Student: The target is the bacterial protein ArgK: MINHATLTDAVRRLRLGERATLAQAMTLVESQHPRHQALSAQLLDAIMPFTGNALRLGVTGTPGAGKSTFLEAFGMLLIRHGLRVAVIAVDPSSPVSGGSILGDKTRMIELARSDSAFIRPVPSSGHLGGTSLRARELILLCEAAGYDAVIVETVGVGQSETELSRLVDWLYLAADRRRR

The starting minibinder is: VIRLEFNDDDDDDDDDADEIYRRALEPASPRTKEILESIVEEEEENGDKDDENHPSLKKVLAKYVKIVEQ

The predicted pose of the binder on its target:
Amino acid sequence: MINHATLTDAVRRLRLGERATLAQAMTLVESQHPRHQALSAQLLDAIMPFTGNALRLGVTGTPGAGKSTFLEAFGMLLIRHGLRVAVIAVDPSSPVSGGSILGDKTRMIELARSDSAFIRPVPSSGHLGGTSLRARELILLCEAAGYDAVIVETVGVGQSETELSRLVDWLYLAADRRRR
Amino acid sequence: VIRLEFNDDDDDDDDDADEIYRRALEPASPRTKEILESIVEEEEENGDKDDENHPSLKKVLAKYVKIVEQ
Repeated sequence: MINHATLTDAVRRLRLGERATLAQAMTLVESQHPRHQALSAQLLDAIMPFTGNALRLGVTGTPGAGKSTFLEAFGMLLIRHGLRVAVIAVDPSSPVSGGSILGDKTRMIELARSDSAFIRPVPSSGHLGGTSLRARELILLCEAAGYDAVIVETVGVGQSETELSRLVDWLYLAADRRRR
Repeated sequence: VIRLEFNDDDDDDDDDADEIYRRALEPASPRTKEILESIVEEEEENGDKDDENHPSLKKVLAKYVKIVEQ
């Protein structure tokens, strides 16, 4: 558990790439509990000098437009070249299916099993269908943890594209054939 | 913005792969370009990169990126 007494050690473990510490840091940053906000800010301040070194890639488009197939192929390519890959998968929840962002797990099995990859599912902001409220901060944590590439995958177009373009260096839009 | 579209045609004329790669990198930051170019250089040093399980960077991009005429 990250708290004020453990913050310095948590930053050290995060910078060494410890996945459990990265996940705990992301949970802290995503927390909306007021008692966590000061600690989250201190964590983010402490890691800022170690950020900015990753390829930041955004991928968006409608479900079924091949996003997960592309992410698997591209992510595994990067890993074959010795890079560590983080994926922040933003998925609007489906009331019927529970909105699993790992719904294409069979297509992402190799990436999910790789010790060089970290996949973090996050809920969307809801009616906007866009990026997580804390996506920028999650990207920063992945960079500080030593990931060479941080991929933000979302669904939808328009609003998601605009929000995502502000977070990443390279943006791909999966074609939406239904809009033609 | 580069649009990613499925290539349904199974077009074997892949002589545009270099063009697709160049176009895909055009909107990228200098840092992203440096990373991707380093991958291409490493692939050229190692020689054989065109197997179905381990496609090269240019093959991956050509599969998922179609150039959209303006």

Where do they meet?

Tutor: The binder's helices cover a largely nonpolar target surface that includes L55, F70, F74, L77 and W170, while its first strand runs alongside target L173. All structures and outcomes here are computed, not measured. Each candidate is compared with the template, the best design so far.

Student: What happens with R31->T and I39->S?

Tutor: Binder R31 lies against target N53 and A54, hydrogen bonding to the N53 backbone, and I39 rests on target H81. Predicted affinity decreases sharply. No reliable bound arrangement emerges, so new contacts are unknown. Serine may be too small and polar to cover H81, though either replacement could be responsible.

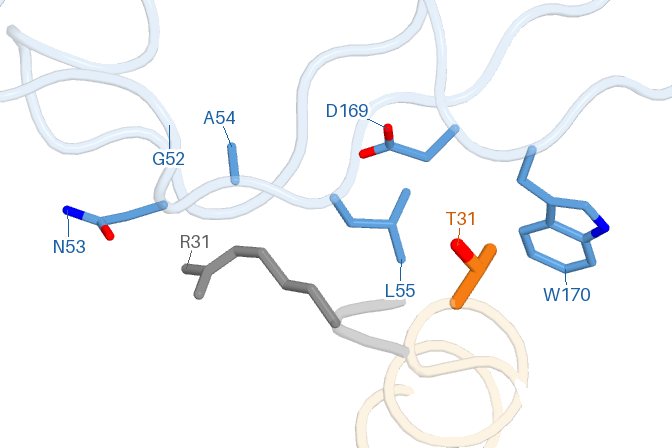
R31->T overlaid on the template's pose near target N53 and A54, with the old side chain gray, the new orange and target residues blue. In every panel, a dashed line is a polar contact in that particular model; the text goes by what most predictions agree on, which may be fewer bonds.

Student: And L36->G, I39->M and L61->E?

Tutor: Binder L36 touches target L55 and W170, I39 meets target H81, and L61 also touches W170. Together these are expected to hurt greatly, and the binder's placement becomes uncertain. Glycine probably leaves a cavity and loosens the helix, while glutamate brings charge into nonpolar packing.

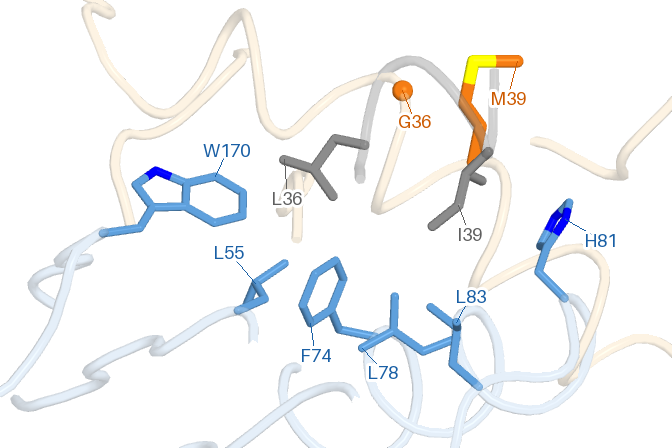
I39->M and L36->G overlaid near target L55, H81 and W170.

Student: What about I39->Q with Y64->I?

Tutor: Binder I39 contacts target H81, and Y64 lies across target T69, F70 and A73. There is a large decrease in predicted affinity, with no dependable pose. Branched isoleucine may be a poor substitute for a broad ring against that helix, and glutamine makes a packing position polar.

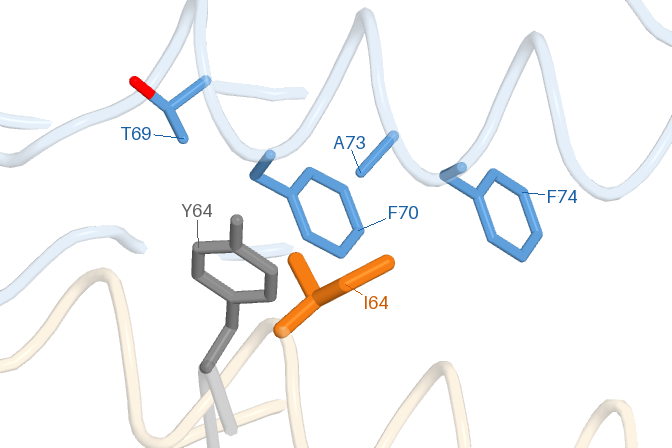
Y64->I beside target T69, F70 and A73.

Student: How do L36->P and L61->W fare?

Tutor: Both binder leucines touch target W170, and L36 also reaches target L55. Predicted affinity decreases steeply, leaving the contacts unresolved. Proline lacks the backbone hydrogen bond donor a helix uses, and tryptophan may crowd the space beside W170.

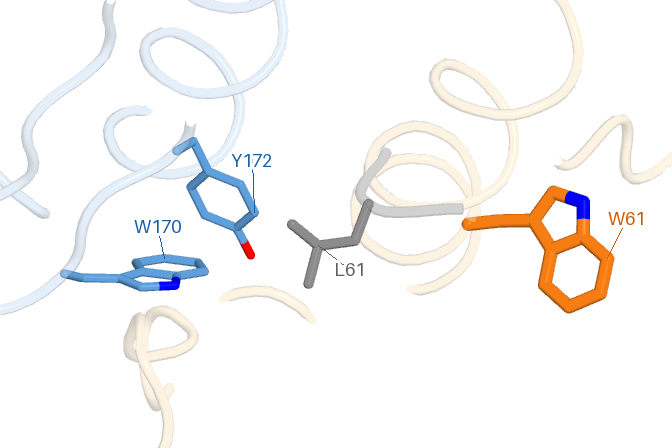
L61->W overlaid near target W170 and Y172.

Student: Suppose the replacements are L4->Q, A24->E and Y64->A?

Tutor: Binder L4 and A24 hydrogen bond through their backbones to target L173 and W170 respectively, while Y64 covers target T69, F70 and A73. This set is expected to hurt badly, and no clear complex forms. Backbone bonds can survive a side chain swap, so I suspect the missing ring or poorly accommodated polar groups.

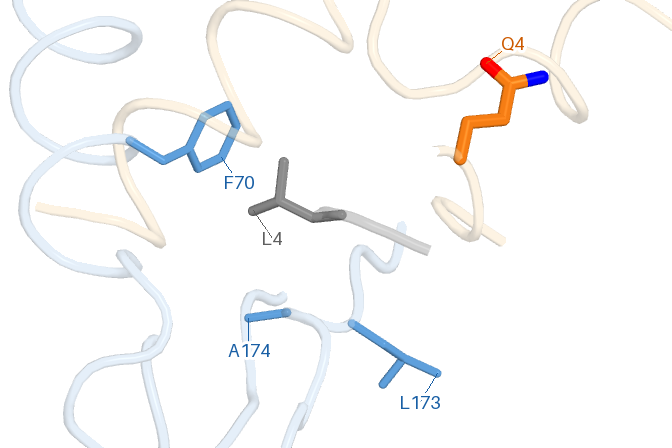
L4->Q overlaid near target F70, L173 and A174.

Student: What of L4->K, T32->I and L61->E?

Tutor: Binder L4 pairs with target L173, T32 sits against target L55 and W170, and L61 adjoins that same tryptophan. Predicted affinity decreases greatly, without a trustworthy pose. Trading leucines for charged residues plausibly disrupts packing, and the effect of T32->I cannot be separated out.

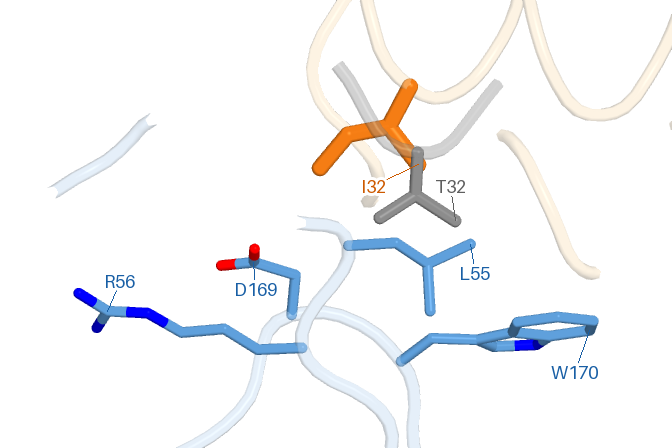
T32->I overlaid near target L55, D169 and W170.

Student: And E5->D, I35->V and E43->R?

Tutor: Binder E5 has no lasting target contact, I35 touches target L55, and E43 lies against target H81 and hydrogen bonds to it. A steep decrease in predicted affinity follows, and the docking is uncertain. Valine may fall short of L55, and arginine cannot accept a hydrogen bond as glutamate can.

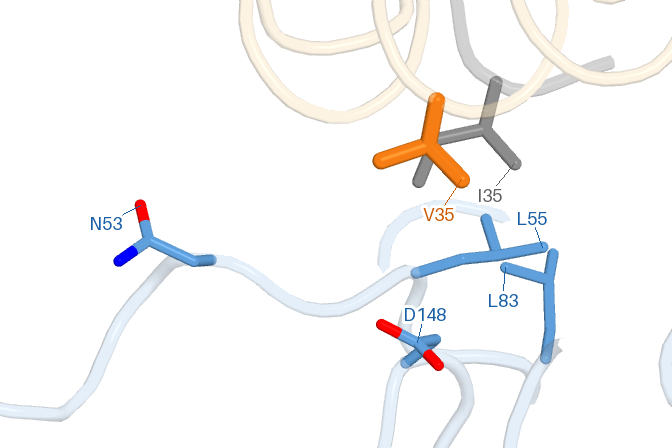
I35->V beside target N53, L55 and L83.

Student: What do E5->M, D8->K and P27->K do?

Tutor: Binder E5 and P27 make no consistent contact, and D8 only grazes target R177. Predicted affinity is essentially unchanged, so the starting design remains the template. M5 brushes target Y172, L173 and R177, while neither lysine engages. Binder A24 gains packing with target W170, and L36 loses it with target L55. The replaced positions seem peripheral enough to tolerate different chemistry.

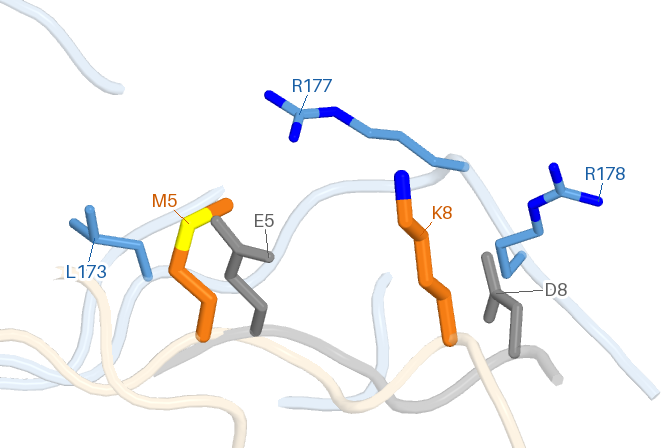
E5->M and D8->K near target L173 and R177, with the template overlaid on the new pose.

Student: How about I2->Y, P55->R and L61->D?

Tutor: Binder I2 skims target L171, the P55 backbone hydrogen bonds to target R80, and L61 leans on target W170. The combination is expected to hurt severely, with no settled placement. Every candidate replacing L61 so far fares poorly, which suggests leucine suits that spot, although it never changes alone.

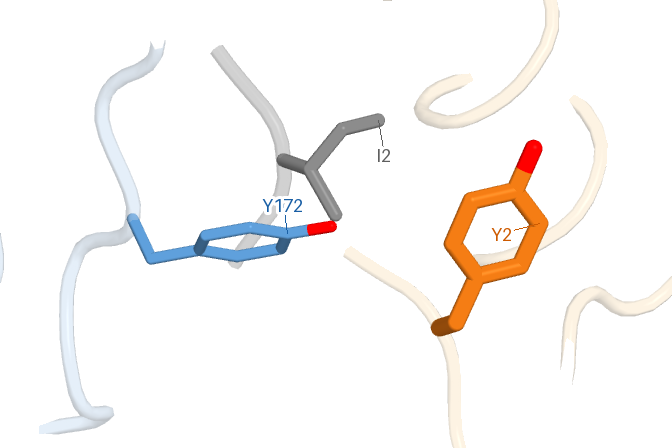
I2->Y overlaid near target Y172.

Student: And A28->R with E43->I?

Tutor: Binder A28 lightly touches target W170, and E43 hydrogen bonds to target H81. Predicted affinity decreases sharply, and the new contacts cannot be assigned. Isoleucine's side chain cannot keep that bond, and arginine may be too bulky for the loop beside W170.

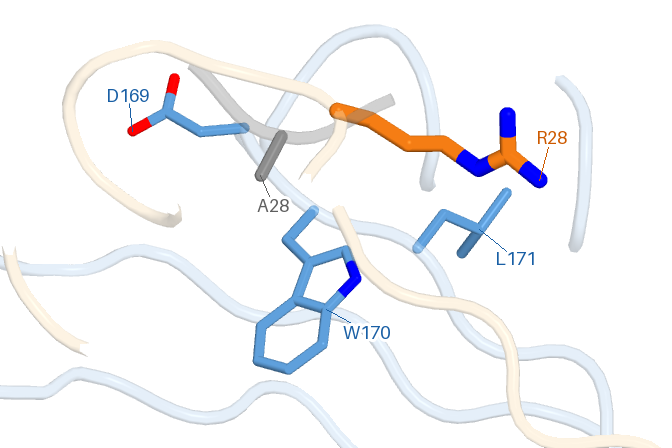
A28->R overlaid near target D169, W170 and L171.

Student: What follows from F6->P and R31->E?

Tutor: Binder F6 just grazes target A65, while R31 touches target N53 and A54 and bonds to the N53 backbone. Predicted affinity increases, and this candidate becomes the template. P6 nestles against target Y172 and A174, and E31 still touches N53 without the hydrogen bond. Binder A24 and I35 gain packing with target W170 and A54 respectively. Proline's compact ring may fit the target strand better, though the credit cannot be divided. R31 appears dispensable, which casts more suspicion on I39->S earlier.

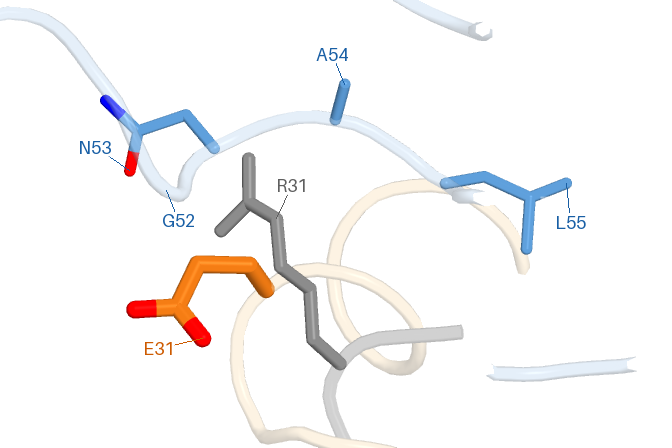
R31->E beside target N53, A54 and L55.

Student: On that template, what about V1->P, I2->V and E42->K?

Tutor: Binder V1 touches target S165 and V168 through L171. I2 now pairs its backbone with target D169 and L171 and rests on W170, while E42 hydrogen bonds to target H81. These replacements are expected to help, and all carry forward. P1 keeps S165, V168 and D169, V2 preserves the pairing and packing, and K42 only skims H81. The contacts don't explain the gain, though proline might stiffen the chain's end.

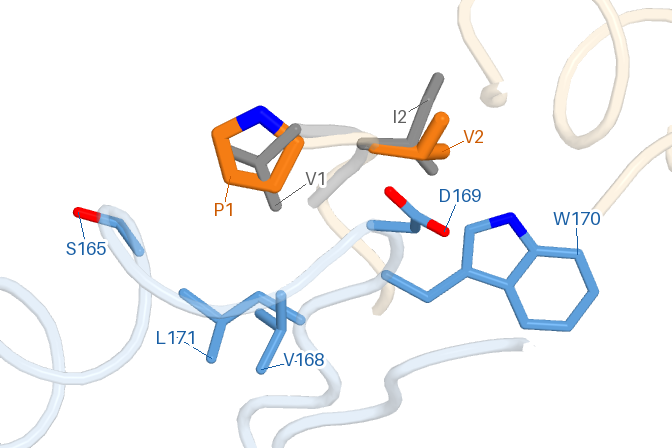
V1->P and I2->V beside target S165, D169 and W170.

Student: What happens with L36->R, V60->F and Y64->H?

Tutor: Binder L36 contacts target L55 and W170, and V60 brushes target A73, F74 and L77. Y64 covers target T69, F70 and A73, with a backbone hydrogen bond to target Y172. Predicted affinity decreases greatly. F60 settles against target F70, A73, F74 and L77, but R36 disengages and H64 merely grazes Y172. Elsewhere, binder I35 and K42 gain packing, but I39 loses target H81, and T32 and P55 lose their bonds to target D169 and R80. The added packing apparently cannot repay losses across the interface.

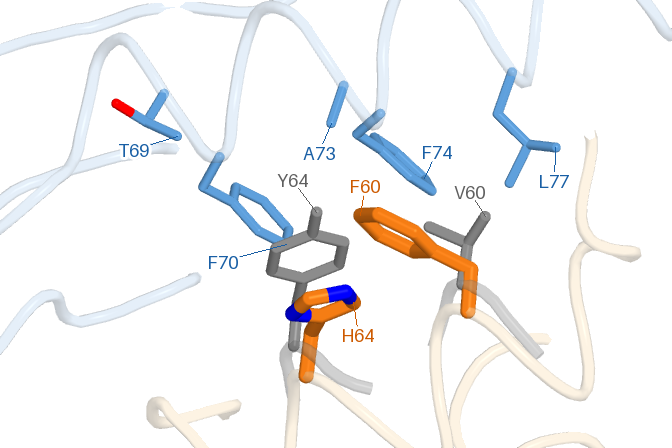
V60->F and Y64->H beside target F70, A73, F74 and L77.

Student: And P55->L with I67->V?

Tutor: The backbone of binder P55 bonds to target R80, and I67 has no persistent target contact. Predicted affinity increases, so both replacements join the template. Binder L55 keeps the bond, V67 stays uninvolved, and binder S29 gains a backbone hydrogen bond to target D169. Neither new side chain adds a contact, so the benefit may be indirect.

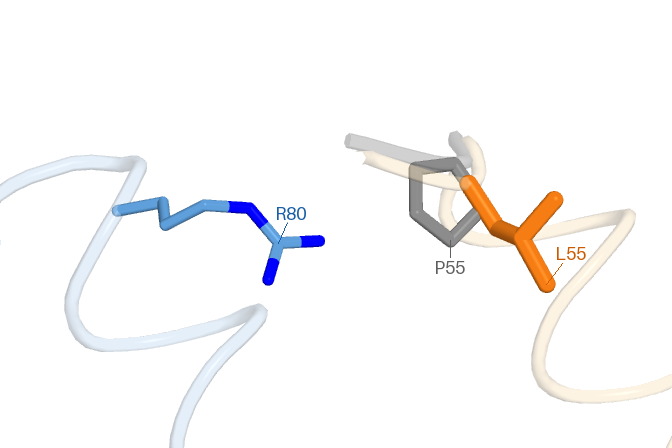
P55->L beside target R80.

Student: How does V60->M with Y64->W fare?

Tutor: Binder V60 lightly touches target A73 and F74, while Y64 still covers target T69, F70 and A73 and bonds to Y172. The pair is expected to hurt greatly, with no credible pose, and the template stays. Tryptophan may be too large here, so an aromatic ring alone may not suffice, although methionine could contribute.

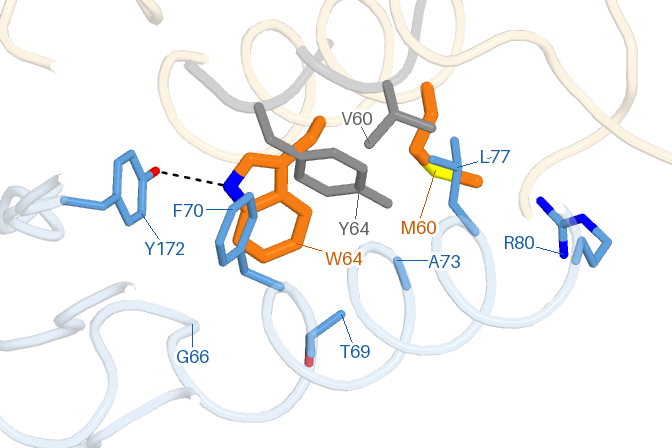
Y64->W and V60->M beside target T69, F70, A73 and Y172.

Student: Which design is best overall?

Tutor: The one carrying V1->P, I2->V, F6->P, R31->E, E42->K, P55->L and I67->V, whose predicted affinity is far above the start's. Its interface is confidently modelled, and its sequence is: PVRLEPNDDDDDDDDDADEIYRRALEPASPETKEILESIVEKEEENGDKDDENHLSLKKVLAKYVKVVEQ

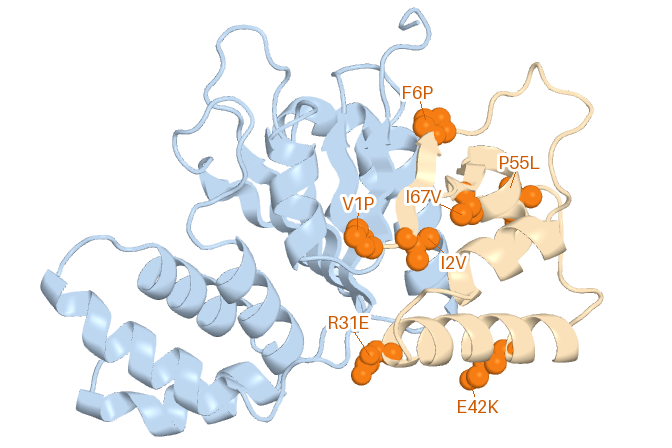
The final complex, with the target pale blue, the binder pale orange and the replaced side chains as orange spheres.

Student: So what does this target want from a binder?

Tutor: The predictions favor strand pairing beside closely fitted nonpolar packing. Binder V2 and L4 pair with the target backbone at D169, L171 and L173, flanked by compact prolines at 1 and 6, while positive R3 forms a salt bridge with target E161. Small A24 and T32 and leucines 36 and 61 surround target W170. Aliphatic I35 covers target L55, L57 meets target F74 and L77, and tyrosine is preferred at 64, against target F70. At target H81, the favored partners are nonpolar I39 and hydrogen bonding E43.

The predictions disfavor charge or helix breakers at the packing leucines, polar residues at 39, and giving up E43 or Y64. Because the replacements always come in groups, each of these preferences remains an inference.